Nanobody mutations against a putative lactoylglutathione lyase

The target is the VOC domain of a putative lactoylglutathione lyase from Brassica oleracea var. gemmifera.

Target sequence: RFLHVVYRVGDLDRTIQFYTECFGMKVLRKRDVPEEKYSNAFLGFGPETSNFVVELTYNYGVSSYDIGTGFGHFAISTQDVSKMVEAVRAKGGNVTREPGPVKGGGSVIAFVKDPDGYTFELIQR

Starting nanobody (VHH) sequence: QWQLVESGGGLVQAGGSLRLSCTASGFTLSDFDNGWYRQTAGNEREWVAFIFKDGNTYYADSVKGRFTISRDNAKNTVYLQMNSLKPEDTAVYYCAALSSDGGTADHWGQGTPVTVSS

Backbone model:
Amino acid sequence: RFLHVVYRVGDLDRTIQFYTECFGMKVLRKRDVPEEKYSNAFLGFGPETSNFVVELTYNYGVSSYDIGTGFGHFAISTQDVSKMVEAVRAKGGNVTREPGPVKGGGSVIAFVKDPDGYTFELIQR
Amino acid sequence: QWQLVESGGGLVQAGGSLRLSCTASGFTLSDFDNGWYRQTAGNEREWVAFIFKDGNTYYADSVKGRFTISRDNAKNTVYLQMNSLKPEDTAVYYCAALSSDGGTADHWGQGTPVTVSS
Repeated sequence: RFLHVVYRVGDLDRTIQFYTECFGMKVLRKRDVPEEKYSNAFLGFGPETSNFVVELTYNYGVSSYDIGTGFGHFAISTQDVSKMVEAVRAKGGNVTREPGPVKGGGSVIAFVKDPDGYTFELIQR
Repeated sequence: QWQLVESGGGLVQAGGSLRLSCTASGFTLSDFDNGWYRQTAGNEREWVAFIFKDGNTYYADSVKGRFTISRDNAKNTVYLQMNSLKPEDTAVYYCAALSSDGGTADHWGQGTPVTVSS
């Protein structure tokens, strides 16, 4: 099984707050490693021993990154895409595709960006 | 550089019809999924009708059978034919060109108001 994905953020507490308040993730671990000049945090929807998690890395003094063109998006499920989009909007997130039908029908999707510009597809289930 | 311009809104009596148009300049509409959304005061914007890049269409339940979305690629224009209008269809209508992967921000028109009087 996949264990985690690692990516860099410009402000660790900002991203933690965004993921916990908008996406309903839980902080599973945090650590600060000053001798290597970074911090990280692990977030997810269940125990790390049985669930895929995100590993966020903050490198001291680096406030932004060029994500480039090769990365697409993460996807997360929600029972109410419209409510999650409003939570994202209320926290200053970027809604890049408003709730609307998925191709093929049967569900609603949206796309949002987190504070560092990482894209999340929100899928109603 | 990119622009979407809606037209065709206005005041109409219940049971009447309107045709909204949305013309793109600076980009090709058919490279995107296209949608019409509407918003009433104090409420969140809701999707109404979609036409995907492949031409498949989908409608919100509240408008199915009454509204038809279509696209004329030669005119770079998407349309919303609204028939059998009801007072609850009163809203500001927005057209959108929607990124299929969420990587590029959506393009939105300025909105065109539609008022359906009883």

The site centres on target residues N94 to G105, a short strand running into a loop rich in glycine and proline, with H73, E86, V108 and F111 also contributing. Each chain is numbered sequentially, without an antibody scheme. All structures and effects on binding are computed, not measured. Each mutant is built on and compared with the reference, the best design so far, which is initially the starting nanobody.

Mutant 1. D54E, in CDR2, leaves computed binding about the same. The mutation lengthens the side chain while keeping its negative charge. Neither version is placed reliably on the target, so their contacts cannot be compared.

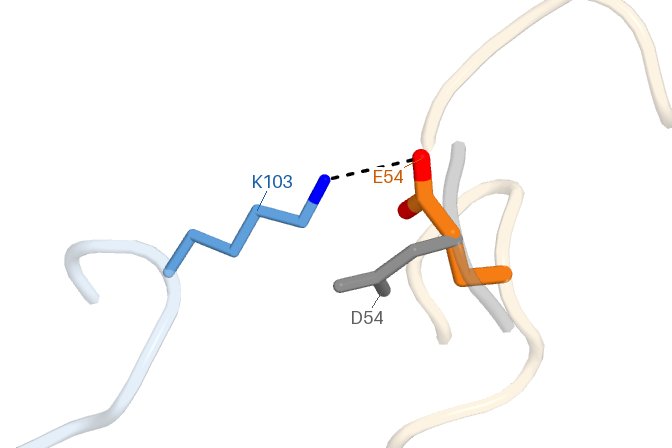
D54E near target K103, with the old side chain in gray, the new one in orange and the target residue in blue. Only one of the repeated predictions is pictured each time, with dashes for its possible hydrogen bonds; the text goes by what most predictions agree on, which may be fewer bonds.

Mutant 2. With D101T, in CDR3, computed binding is essentially unchanged. A small neutral side chain replaces an acidic one, and the nanobody's position on the target remains uncertain.

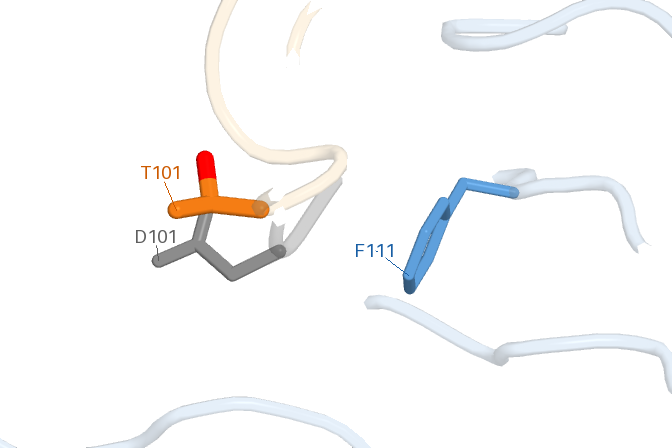
D101T with target F111.

Mutant 3. G102T, also in CDR3, has little effect on computed binding. The glycine has no assignable contacts, whereas the threonine rests against target F111, without evident benefit.

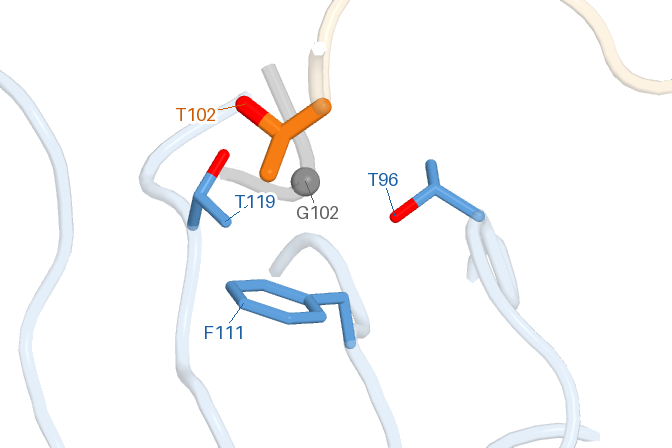
G102T with target T96, F111 and T119.

Mutant 4. After F52M, in CDR2, computed binding stays level. A flexible hydrophobic chain replaces the aromatic ring, but neither gives a dependable model of the complex.

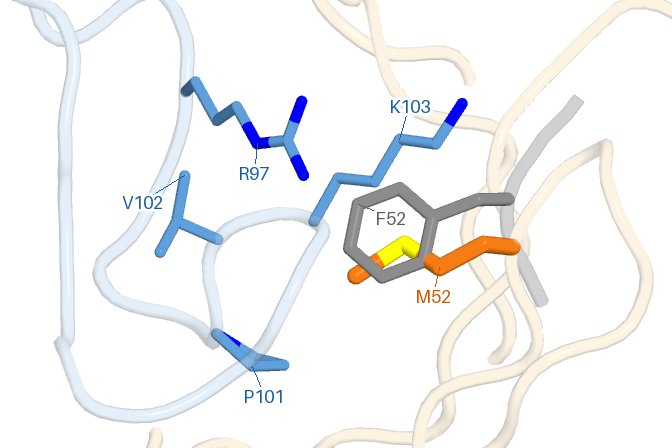
F52M with target R97, P101, V102 and K103.

Mutant 5. S99W places a bulky aromatic residue in CDR3, and computed binding goes down. With no reliable placement before or after, contacts cannot explain the loss.

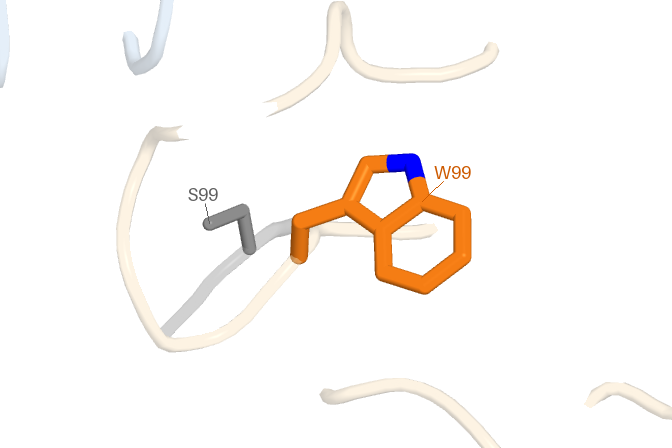
S99W, with no target residue close enough to be drawn.

Mutant 6. L98Q makes a CDR3 position polar, and computed binding goes up by a large margin. With leucine the complex is poorly defined, whereas glutamine lies against target R97 and forms a hydrogen bond with it. An amide can accept a hydrogen bond from arginine, as a leucine side chain cannot, which plausibly helps settle the nanobody in place. This mutant becomes the reference.

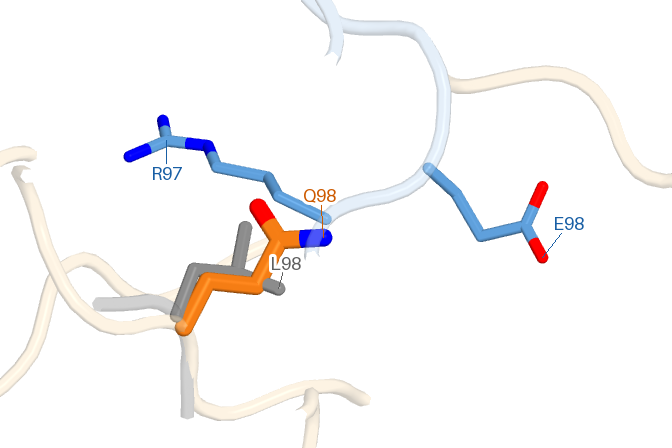
L98Q with target R97 and E98.

Mutant 7. With Q98Y, at the same position, computed binding goes down. Tyrosine still touches target R97, but hydrogen-bonds to the backbone of target E98 instead. The backbone hydrogen bonds from binder S99 to target R97 and from binder D106 to target T96 disappear, although D106 now leans on T96. Binder F50 also leaves target G100. The larger ring probably disturbs the surrounding hydrogen bonds, and glutamine is retained.

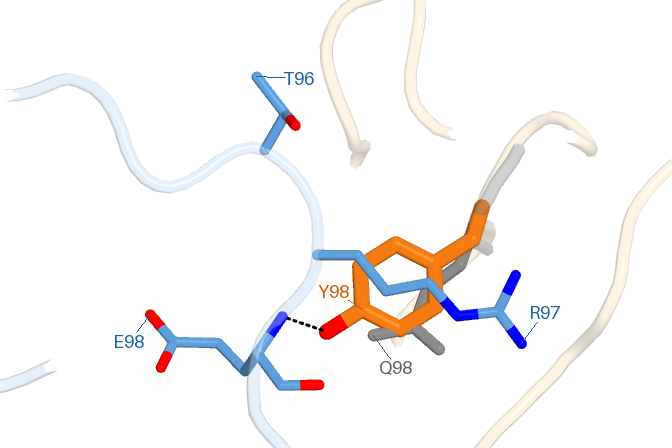
Q98Y with target T96, R97 and E98.

Mutant 8. A105Y, in CDR3, brings computed binding down. Alanine only grazes target T96, while tyrosine spreads across target N94, V95 and T96, and binder F50 loses contact with target G100. The ring covers more of the strand but may be awkward to accommodate there.

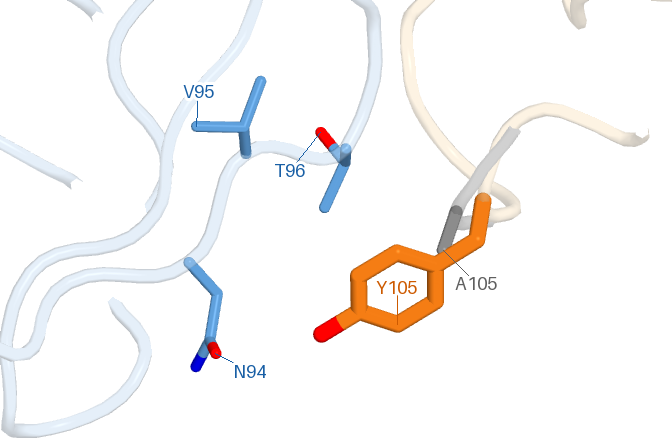
A105Y with target N94, V95 and T96.

Mutant 9. S99D adds a negative charge to CDR3, and computed binding holds steady. Both residues hydrogen-bond to target R97 through their own backbone, which may explain why the exchange is tolerated. The contact between binder F50 and target G100 is lost at no apparent net cost.

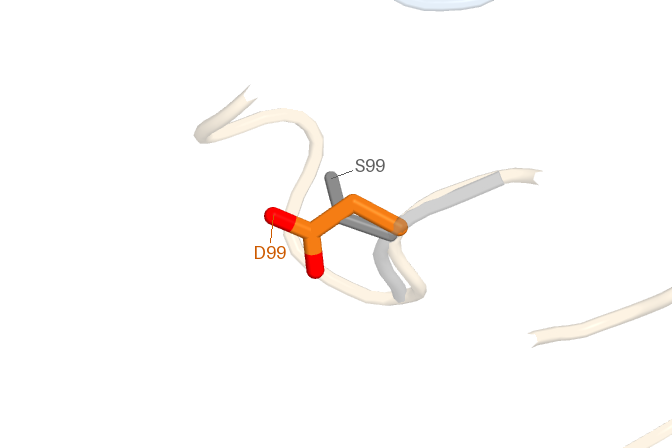
S99D, with no target residue near enough to appear.

Mutant 10. With A105R, computed binding is about the same. Arginine replaces the faint contact with target T96 by a hydrogen bond to target N94, while binder F50 separates from target G100. The new bond brings no net advantage.

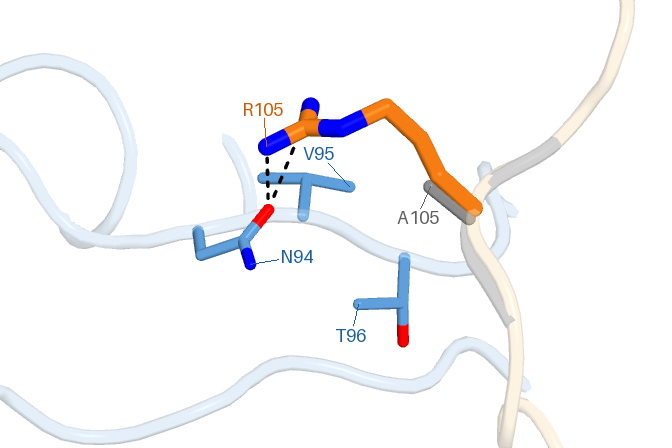
A105R with target N94, V95 and T96.

Mutant 11. A105N makes no appreciable difference to computed binding. Unlike alanine, asparagine hydrogen-bonds to target N94. The backbone of binder G103 also gains a bond to target K113, while binder F50 again loses target G100. These polar contacts may do little more than replace bonds to water.

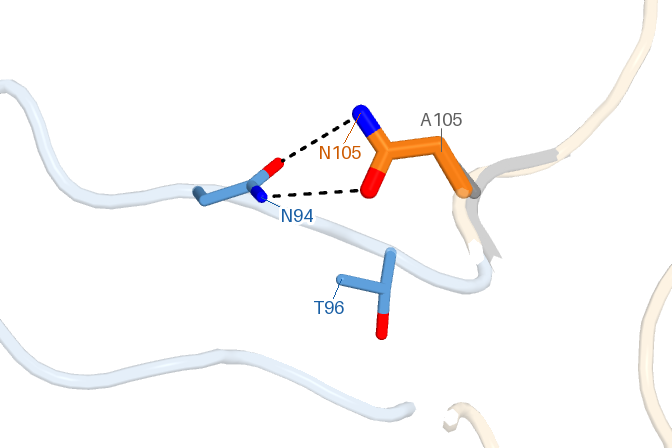
A105N with target N94 and T96.

Mutant 12. N56S shortens a CDR2 side chain, and computed binding stays where it is. Neither residue makes a persistent contact with the target in this background, consistent with the neutral result.

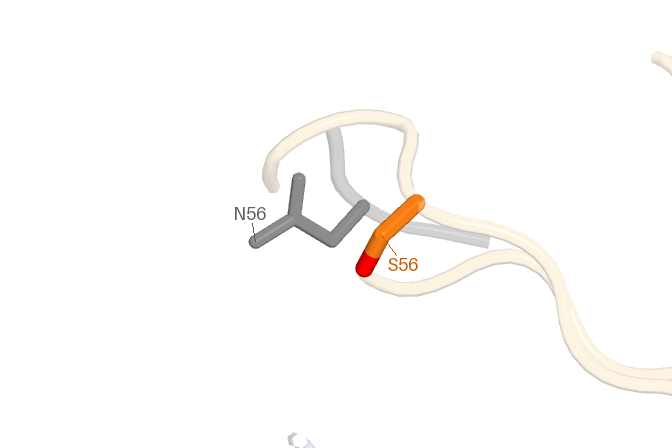
N56S, with no target residue within drawing range.

Mutant 13. With A105H, computed binding goes down. Histidine sits more fully against target T96 than alanine does and hydrogen-bonds to target N94, so the contacts alone do not explain the decline. Together with tyrosine, it suggests that rigid rings suit this position poorly, since the long but flexible arginine is tolerated.

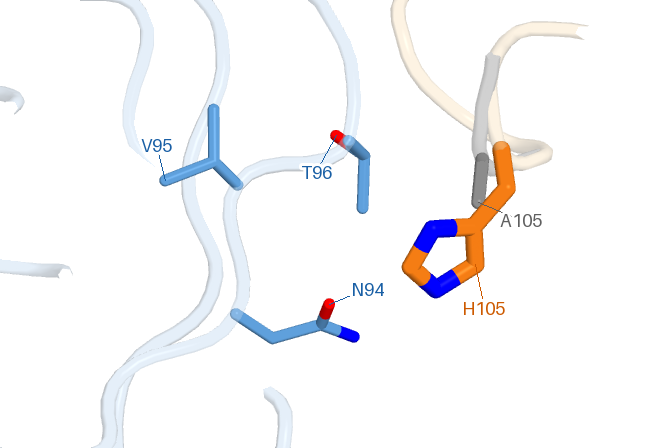
A105H with target N94, V95 and T96.

Mutant 14. Y58E exchanges an aromatic CDR2 residue for an acidic one, and computed binding goes up slightly. Tyrosine touches target P101, G104 and G105 and hydrogen-bonds to the G104 backbone. Glutamate stays against P101 and G105 and bonds to the G105 backbone, while binder D54 comes to rest against target K103. A carboxylate may suit the accessible backbone amides of this glycine-rich loop. The reference now carries L98Q and Y58E.

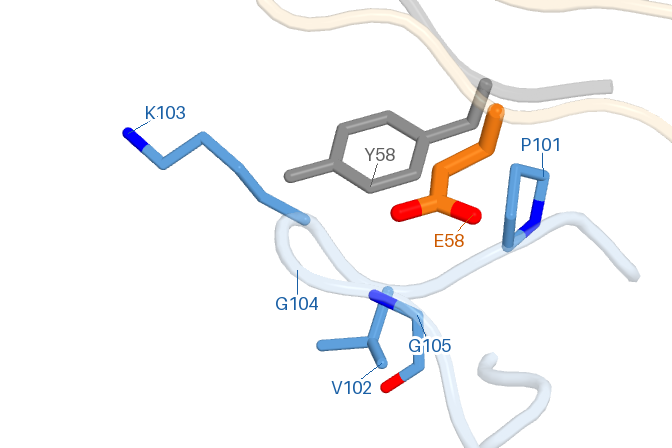
Y58E with target residues P101 to G105.

Mutant 15. With A105T, computed binding goes up. Threonine turns alanine's marginal contact with target T96 into proper packing, and binder D33 now lies against target R97. A compact, beta-branched residue seems to fit beside this strand better than the rings or the longer polar chains, although those were tested without Y58E. A105T joins the reference.

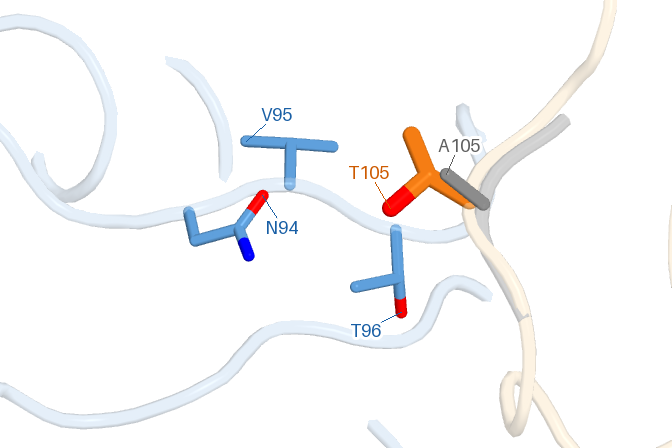
A105T with target N94, V95 and T96.

Mutant 16. G102I, in CDR3, leaves computed binding roughly unchanged. Glycine's backbone hydrogen bond to target T96 gives way to isoleucine contacts with target H73 and F111. Binder D33 loses its packing and salt bridge with target R97, which pairs with binder D106 instead, and binder Y37 loses its bond to the target E98 backbone. Binder E44 meets target R89 but also approaches the like-charged target E98. Gains and losses appear to cancel.

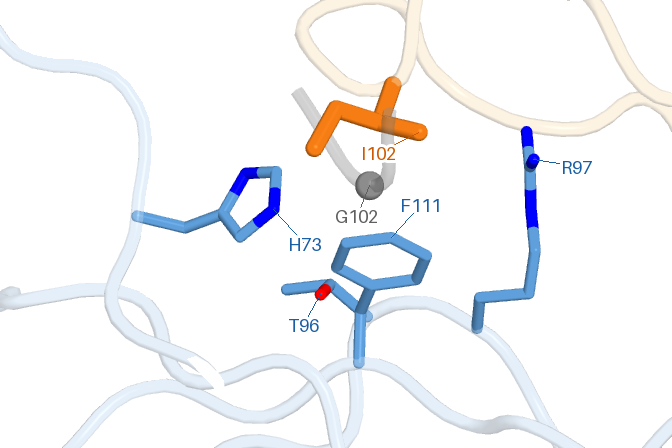
G102I with target H73, T96, R97 and F111.

Mutant 17. D54W, in CDR2, sends computed binding down. Tryptophan keeps contact with target K103 but cannot reproduce aspartate's salt bridge to it, the likeliest cause of the decline. Binder N56 also loses target K103, binder T105 loses target T96, and binder E58 gives up a hydrogen bond to the target G104 backbone that is present in the current reference.

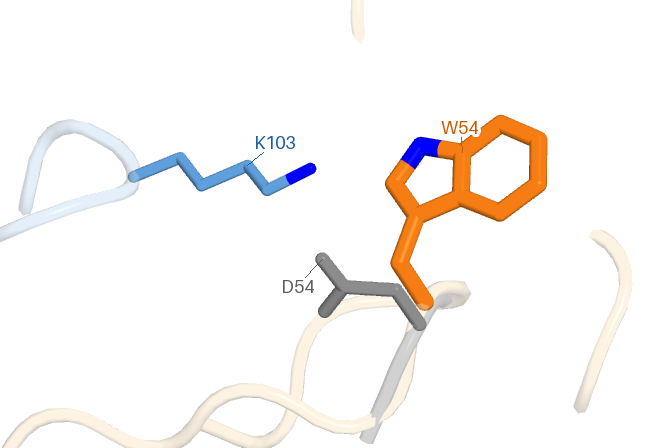
D54W with target K103.

Mutant 18. After D101F, in CDR3, computed binding is much the same. Aspartate only brushes target H73 and F111, while phenylalanine settles against F111, and the backbone of binder S100 gains a bond to target R97. Target T96, however, loses both its packing with binder T105 and its backbone bond with binder D106, which may offset the gains.

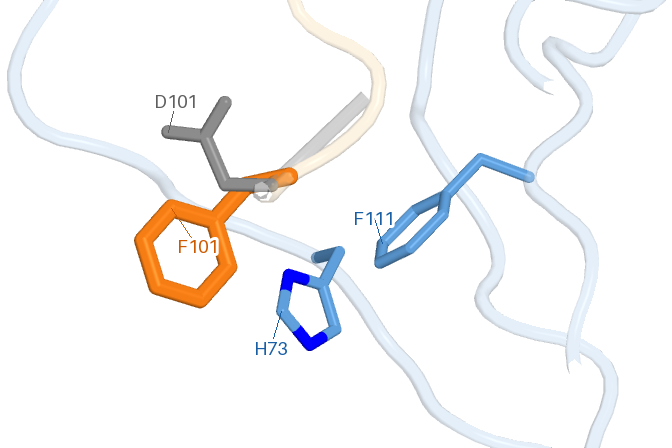
D101F with target H73 and F111.

Mutant 19. D33E lengthens an acidic CDR1 side chain, with no clear change in computed binding. The salt bridge to target R97 survives, though the packing against it does not. That arginine gains a hydrogen bond with the binder S100 backbone and loses the one with binder Q98, and binder D54 no longer packs against target K103. Keeping the charge pair may be what makes the rearrangement tolerable.

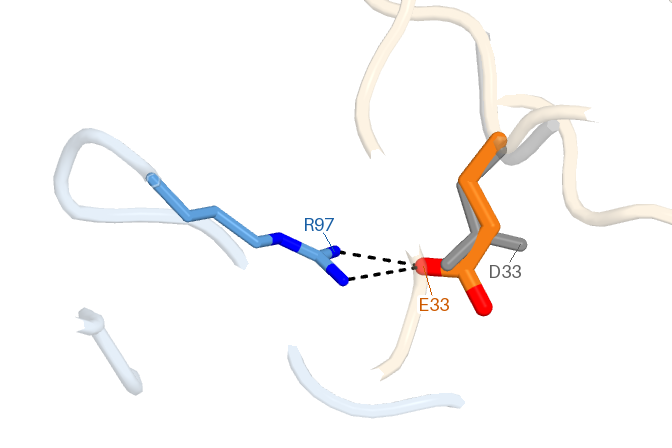
D33E with target R97.

The best design overall is mutant 15, which carries Y58E, L98Q and A105T. Its computed binding is far above that of the starting nanobody, and its interface is predicted with moderate confidence.

Final sequence: QWQLVESGGGLVQAGGSLRLSCTASGFTLSDFDNGWYRQTAGNEREWVAFIFKDGNTEYADSVKGRFTISRDNAKNTVYLQMNSLKPEDTAVYYCAAQSSDGGTTDHWGQGTPVTVSS

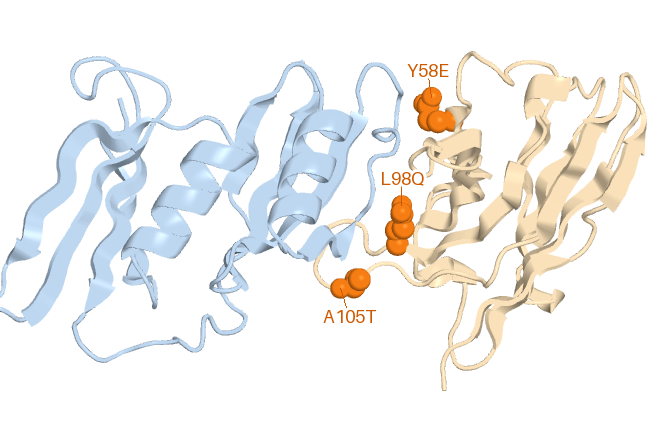
The final complex, with the target in pale blue, the binder in pale orange and the side chains changed by Y58E, L98Q and A105T as orange spheres.

The predictions favor a binder that engages both the target strand and the loop after it. Along the strand, the largest gain comes from glutamine at binder position 98, facing target R97. That arginine also pairs with an acidic residue at binder position 33 and bonds to the binder S99 backbone. Target T96 is held by a compact threonine at binder position 105 and by the backbones of binder G102 and D106.

At the loop, the models favor acidic side chains at binder position 54, opposite target K103, and more weakly at 58, beside the backbone of target G104 and G105. The binder's aromatic Y37, W47, F50, F52 and W108 line the target from E98 to K103, although their individual contributions are not established.

The predictions disfavor the aromatic replacements tried at binder positions 54, 98, 99 and 105. Added hydrogen bonds to target N94 and added packing on target F111 bring no computed gain, so neither appears worth sacrificing the contacts around target T96, R97 and K103.